# Fitting a nanobody to the ribonuclease VapC

This site on VapC, a ribonuclease from Pseudomonadota, posed a problem of mixed chemistry. Its helices and loops placed lysines, arginines and an aspartate among amides and hydrophobic side chains, so a binder had to cover nonpolar surface while finding partners for nearby polar groups. All structures and outcomes described here were computed, not measured.

Target sequence: MLKYLLDTNIVIYVIKQRPIELLATFNRHHGRMAISAITLAELIHGAEKSQFPARNLATVEDFCSRLQVLPYTDSAAMHYGGIRAALEKIGQPIGVNDLHIAAHARSHGLILVSNNLREFERVPGLLMENWLE

Starting nanobody: EVQLLESGGGEVQPGGSLRLSCAASGFTISNYAMSWYRQAPGKQREWVSTINPNGRPLYAESVKGRFTISRDNAKNTLYLQMSSLRAEDTAVYYCAKSDENDPYLLDDPDSWGQGTLVTVKP

In silico complex, binder last:
Amino acid sequence: MLKYLLDTNIVIYVIKQRPIELLATFNRHHGRMAISAITLAELIHGAEKSQFPARNLATVEDFCSRLQVLPYTDSAAMHYGGIRAALEKIGQPIGVNDLHIAAHARSHGLILVSNNLREFERVPGLLMENWLE
Amino acid sequence: EVQLLESGGGEVQPGGSLRLSCAASGFTISNYAMSWYRQAPGKQREWVSTINPNGRPLYAESVKGRFTISRDNAKNTLYLQMSSLRAEDTAVYYCAKSDENDPYLLDDPDSWGQGTLVTVKP
């Protein structure tokens, strides 16, 4: 049923509808998409610090009504620890929130959707797509 | 140069209706989230409604079911249809264009109109 986990940057592009072609791709995958609770935390942080939090919180709420928000679980945490240790051994760390999101996607066997595949290609066993190509 | 020109304000009785217009120039309104805000005397400016580029509207809770945002892309004009007006709706209403340069903010305005006064008589 679920196939895709969207990273935070992709979500922001979908919400801003730039490019408009991304919205068509998003709508085509209706019912097959999720975001991590980590992405939700980042979106809420951005909205709460903005000049007009009520407007931006309404936007986040509306977006989240159109897909599934996955809780961050112990399974995701186990994937996170393993990936982080492996990347540190080869000197190629990833940003903390991005790594949590990647681990979350891998723990569910979901395809991570991102516009920065170079960062994530170092994560073993992670399925990836870039919807902005 | 970006310009936003509001019109349609005036005096109305409680329960009445008004339609506000915002003529835009210097950009294409369908490419941006376009919003209405309002400011009552002595109060902070507050968000009223937004229409996203795909035409999807959002409303502040205080106006849901009473106000309708829309646009005419051919005329590059934003509208706010207000009905069931109440005394607390008395304010200067502003048209606003989203900030396109903040990759993490969903929509803070970067351009404002001059405003149009709506007065709901007691």
């Amino acid at each position: 049923m679920l196939k895709y986990l969207l990273d935070t940057n992709i979500v922001i592009y979908v919400i801003k509808q730039r490019p408009i072609e991304l919205l068509a791709t998003f709508n085509r995958h209706h019912g097959r998409m999720a975001i991590s609770a980590i992405t939700l935390a980042e979106l809420i942080h951005g909205a709460e610090k903005s000049q007009f939090p009520a407007r931006n919180l309404a936007t986040v709420e509306d977006f989240c009504s159109r897909l599934q928000v996955l809780p961050y679980t112990d399974s995701a945490a186990m994937h996170y620890g393993g990936i982080r240790a492996a990347l540190e051994k080869i000197g190629q760390p990833i940003g903390v929130n991005d790594l949590h999101i990647a681990a979350h996607a891998r723990s569910h066997g979901l395809i991570l959707v991102s516009n920065n595949l170079r960062e994530f290609e170092r994560v073993p066993g992670l399925l990836m797509e870039n919807w902005l190509e | 140069e970006v310009q936003l020109l509001e019109s349609g304000g005036g005096e109305v009785q409680p329960g009445g209706s008004l339609r506000l217009s915002c003529a835009a120039s210097g950009f294409t309104i369908s490419n941006y989230a376009m919003s209405w805000y309002r400011q009552a005397p002595g109060k902070q400016r507050e968000w009223v409604s937004t229409i996203n580029p795909n035409g999807r509207p959002l409303y502040a809770e205080s106006v849901k079911g009473r106000f309708t945002i829309s646009r005419d892309n051919a005329k590059n004009t934003l509208y706010l249809q207000m009905s069931s007006l109440r005394a607390e709706d008395t304010a200067v209403y502003y048209c606003a264009k989203s900030d396109e340069n903040d990759p993490y903010l969903l929509d803070d305005p970067d351009s404002w109109g001059q405003g149009t006064l709506v007065t709901v008589k007691p």

Residues were numbered sequentially along each chain, not by an antibody scheme. Each trial mutated the best design so far, called the template, and was compared with it.

## CDR2 and the flanking loops

Trial 1 combined Y32D in CDR1, N54Y in CDR2 and D108W in CDR3. Binder Y32 and N54 had no steady partners, while D108 lay against target Q51. The combination was predicted to be deleterious and was dropped. No reliable pose emerged, so the loss could not be traced to any contact or single mutation.

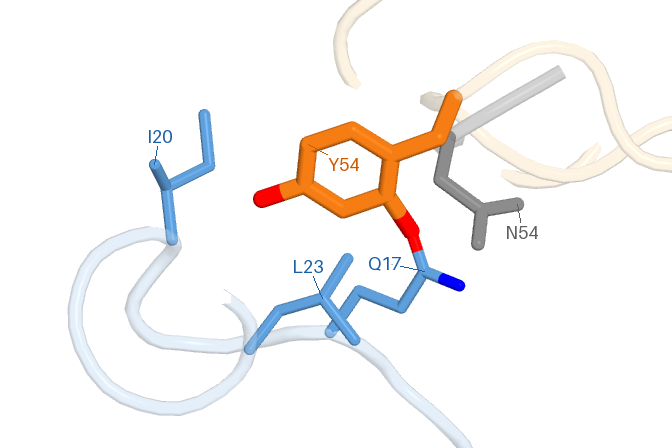
N54Y is shown with target Q17, I20 and L23, with the old side chain in gray, the new one in orange and target residues in blue. Here and below, any dashes link polar atoms that lie close in one sampled model; some don't hold up in repeat predictions, and the text doesn't count them.

Trial 2 made N54D alone, replacing the same unengaged asparagine. Computed binding went up sharply, and this design became the template. Binder D54 settled against target Q17 and formed hydrogen bonds with it, including a backbone interaction. Aspartate is nearly the size of asparagine but a stronger hydrogen-bond acceptor, which probably suited the glutamine.

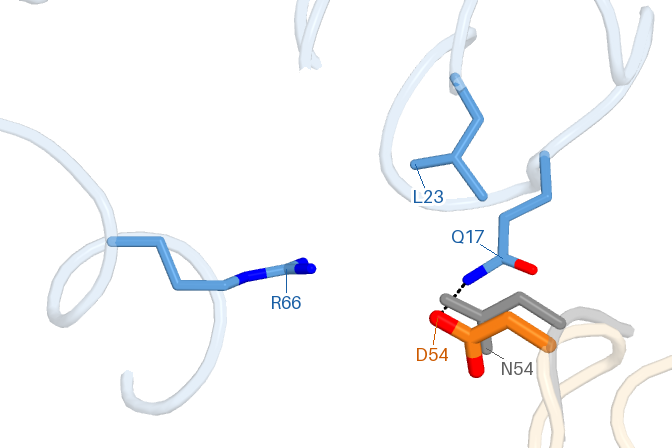
N54D is shown with target Q17, L23 and R66.

Trial 3 tested P53V at the adjacent proline, which rested on target Q17. The mutation was predicted to be neutral, and proline stayed. Valine kept the packing and added a backbone hydrogen bond to Q17, so an extra bond did not necessarily make a better design.

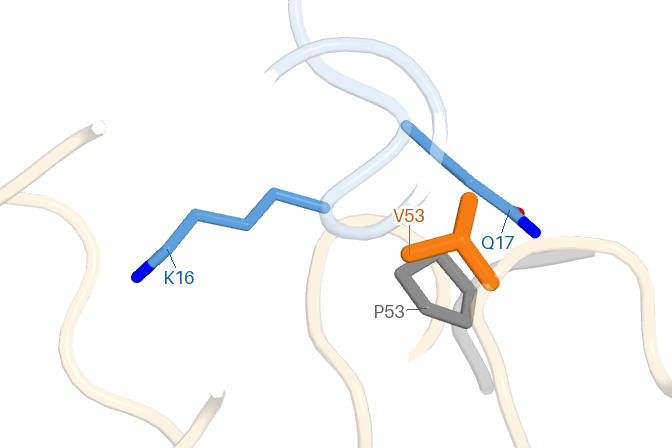
P53V is shown with target K16 and Q17.

Trial 4 joined R56K in CDR2 with D108R and P109Y in CDR3. Binder R56 formed a salt bridge with target D62, close to the like charge of target R66. Binder D108 hydrogen-bonded to target N56 and the Q51 backbone, and binder P109 leaned on target F52. The set was predicted to destabilize the complex severely and was discarded. It could not be placed with confidence, leaving the cause open, although every mutation had replaced an interacting residue.

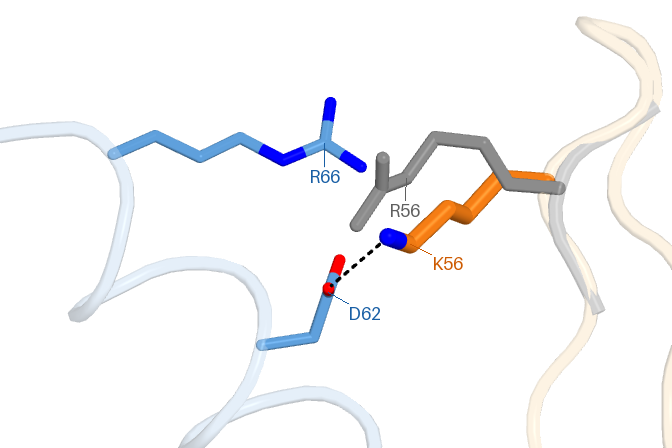
R56K is shown with target D62 and R66.

Trial 5 introduced only R56Y, at the arginine paired with target D62. The variant was inferior by the score, and arginine remained. Tyrosine touched D62 and hydrogen-bonded to it, but in this template a neutral side chain apparently did not make up for the salt bridge.

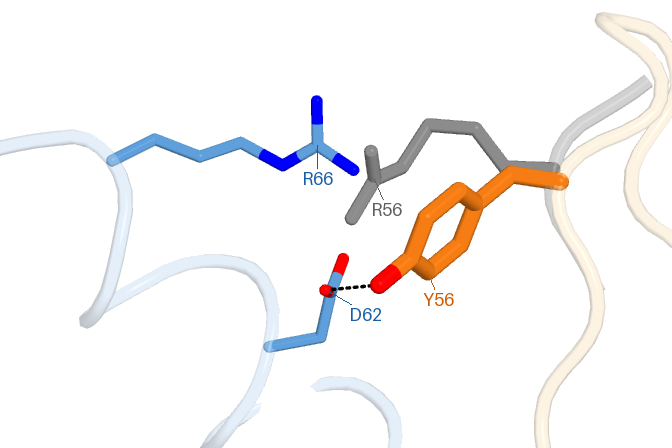
R56Y is shown with target D62 and R66.

## CDR3, CDR2 and the target's basic residues

Trial 6 changed CDR3 with S98D, E100W and L105E. Binder S98 had no lasting contact, E100 formed a salt bridge with target R18, and binder L105 made a backbone hydrogen bond to target K16. The mutations were predicted to be beneficial together, and all were carried forward.

Binder D98 now formed a salt bridge with target R55. Binder W100 traded the old ion pair for packing against target K16 and R18, while binder E105 kept the backbone bond. Elsewhere, binder P103 and Y104 came to rest on target Y13 and N9, respectively. The new charge pairing and broader packing may both have helped, but no mutation was isolated.

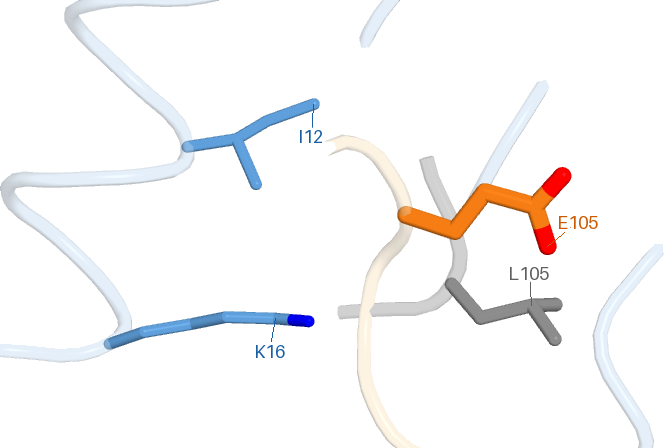
L105E is shown with target I12 and K16.

Trial 7 placed N52F in CDR2, where asparagine only grazed target Q17. The mutation was predicted to stabilize the complex and entered the template. The ring lay against target T59, suggesting that a larger nonpolar side chain reached surface that asparagine had left uncovered.

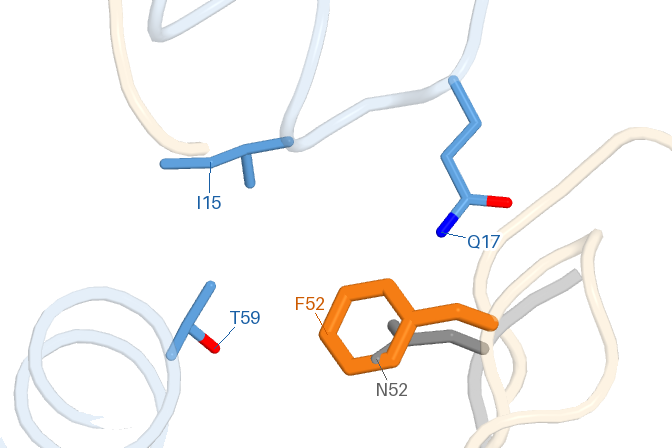
N52F is shown with target I15, Q17 and T59.

Trial 8 combined T50V in CDR2 with Y104I and D107S in CDR3. Binder T50 brushed target R55, and binder Y104 rested on target N9. Binder D107 had a salt bridge to target K16 and a backbone hydrogen bond to target N56. Computed binding was essentially unchanged, so the template stood. The replacements preserved these contacts except for the salt bridge, which either contributed little here or was offset by the other changes.

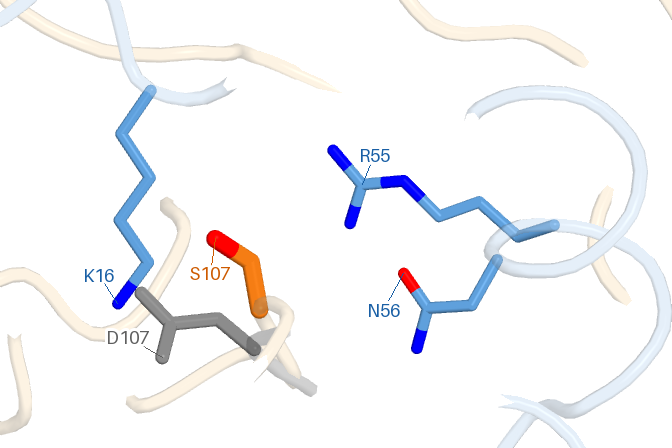
D107S is shown with target K16, R55 and N56.

Trial 9 made W100D, replacing the CDR3 tryptophan that lay across target K16 and R18. The design was superior by the score and became the template. Binder D100 packed against R18 without forming a salt bridge. Instead, binder D107 gained one to R18, and binder Y104 reached target Y13. A small acidic residue plausibly suited this basic patch and let the loop settle differently.

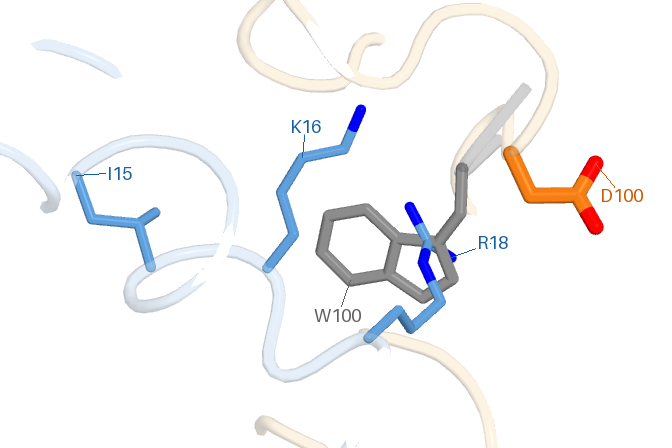
W100D is shown with target I15, K16 and R18.

## CDR1 and the helix contacts of CDR3

Trial 10 brought together N31S in CDR1 and E105F and L106F in CDR3. Binder N31 skimmed target R18. Binder E105 by now had a salt bridge to target K49 alongside its backbone bond to K16, and binder L106 sat among target I15, A47 and N56. Computed binding went down, and the mutations were dropped.

Binder S31 remained peripheral, while F105 kept the backbone bond but merely packed against target K49. Binder F106 left target I15 and touched L43, G46, A47, N56 and V60. Binder Y104 lost its packing on target Y13 and a hydrogen bond to target N115, and binder D107 lost its bridge to target R18. The added bulk may have displaced the loop, though the removal of a charge could also have mattered.

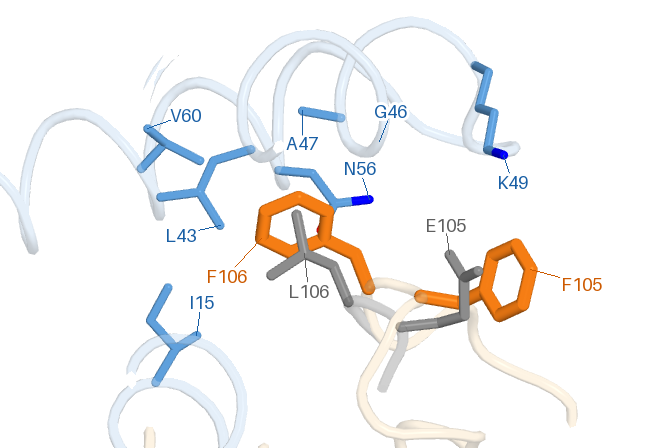
L106F and E105F are shown with target I15, L43, G46, A47, K49, N56 and V60.

Trial 11 tried N31Q, at the asparagine that just reached target R18. It was predicted to be neutral and was not kept. Glutamine made the same marginal contact, consistent with a position at the edge of the interface.

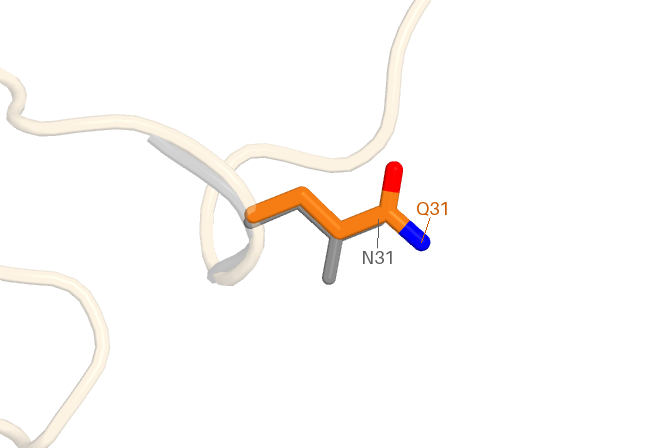
N31Q is shown, with no target residue near enough to be drawn.

Trial 12 applied Y32D alone, at a tyrosine that lightly touched target R18. The variant was level by the score, and tyrosine stayed. Aspartate formed a salt bridge with R18, perhaps too exposed to water to yield a net gain.

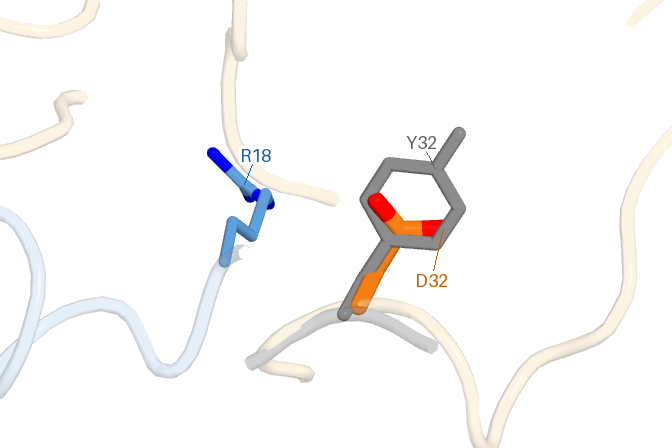
Y32D is shown with target R18.

## Around target F52, R55 and D62

Trial 13 made P109F, at the CDR3 proline resting on target F52. It was predicted to be strongly deleterious and was rejected. The new ring found no steady contact. Binder Y32 gained packing on target R18, and binder Y104 a hydrogen bond to target Y13. However, binder E105 and D107 lost their salt bridges to target K49 and R18, and D107 no longer packed against target K16. Proline's compact, rigid ring probably both fitted the target and held the loop in shape.

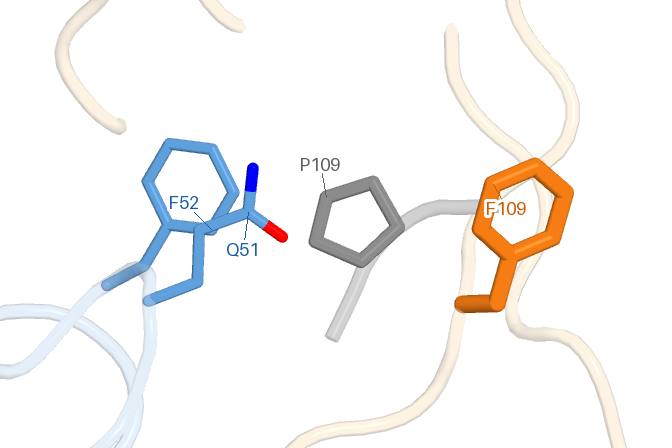
P109F is shown with target Q51 and F52.

Trial 14 repeated R56Y in the current template, where arginine still bridged to target D62 and also pressed against the like-charged target R66. Computed binding held steady, and arginine was retained. Tyrosine again touched and hydrogen-bonded to D62. The contacts did not clearly explain the difference from trial 5, although relief of repulsion from R66 may have counted for more here.

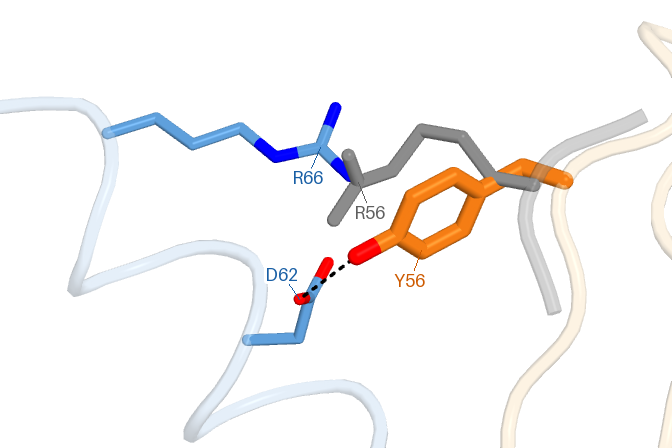
R56Y is shown beside target D62 and R66.

Trial 15 combined F52R in CDR2 with D98S and L106F in CDR3. Binder F52 by then made only glancing contact with target I15, Q17, R55 and T59. Binder D98 paired with target R55, and binder L106 lay against target I15, A47 and N56. The design was far inferior by the score and was discarded.

Binder R52 formed a salt bridge with target D62, binder S98 hydrogen-bonded to target R55, and binder F106 added target I12, L43, G46 and V60 to leucine's partners. Binder N31 and D107 gained backbone hydrogen bonds to target R18 and R55, respectively. Yet D107 lost its links to target R18 and N56, and framework R45 left target F52. The new contacts may have come at the cost of a shifted interface, with no single mutation demonstrably responsible.

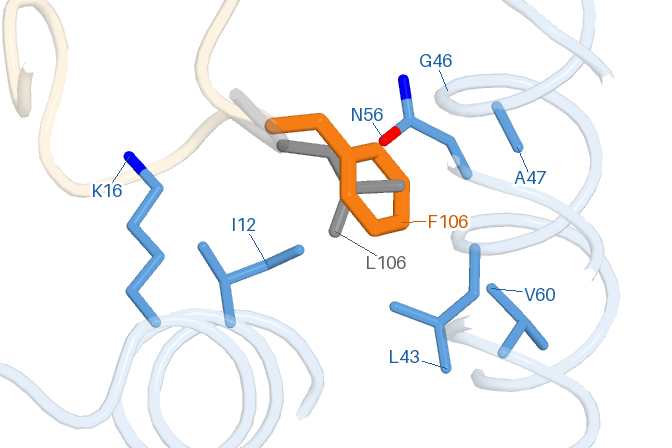
L106F is shown with target I12, K16, L43, G46, A47, N56 and V60.

## The interface as a whole

The best design was the template from trial 9, which carried N52F, N54D, S98D, E100D and L105E relative to the start. Its computed binding was far above that of the starting nanobody, and its interface was predicted with confidence.

Final nanobody: EVQLLESGGGEVQPGGSLRLSCAASGFTISNYAMSWYRQAPGKQREWVSTIFPDGRPLYAESVKGRFTISRDNAKNTLYLQMSSLRAEDTAVYYCAKDDDNDPYELDDPDSWGQGTLVTVKP

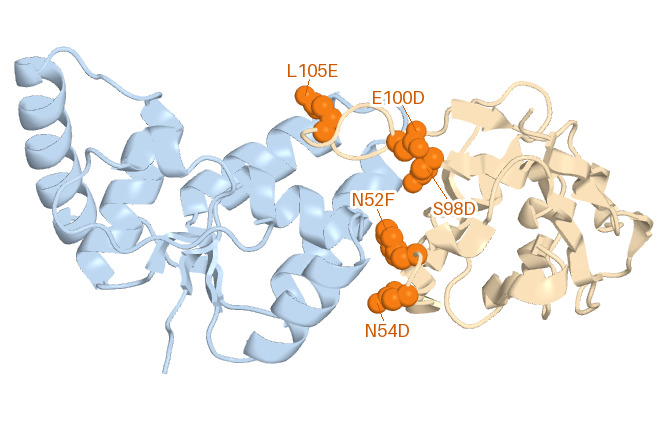
The final complex is shown with the target in pale blue, the binder in pale orange and the side chains that differ from the start as orange spheres.

In CDR2, the predictions favored aspartate at position 54, facing target Q17, which gave the largest gain. They also favored phenylalanine over asparagine at binder position 52, although its final contacts were light. At position 56, arginine matched or exceeded tyrosine as a partner for target D62.

In CDR3, they favored an acidic loop. Binder D98 paired with target R55, binder E105 with target K49, and binder D107 with target K16 and R18, although none was tested alone and D107 appeared replaceable in an earlier template. Aspartate was preferred to tryptophan at position 100. Nonpolar contacts completed the interface: binder Y37, P109 and W112 surrounded target F52, binder W47 and L58 lay along the helix bearing target A58, and binder L106 met target I15 and A47.

The predictions argued against an aromatic residue at binder position 109 and, less certainly because it appeared only in combinations, against phenylalanine at 106. Single changes in CDR1 offered no benefit, and added contacts were generally not worth disturbing those that CDR3 already made.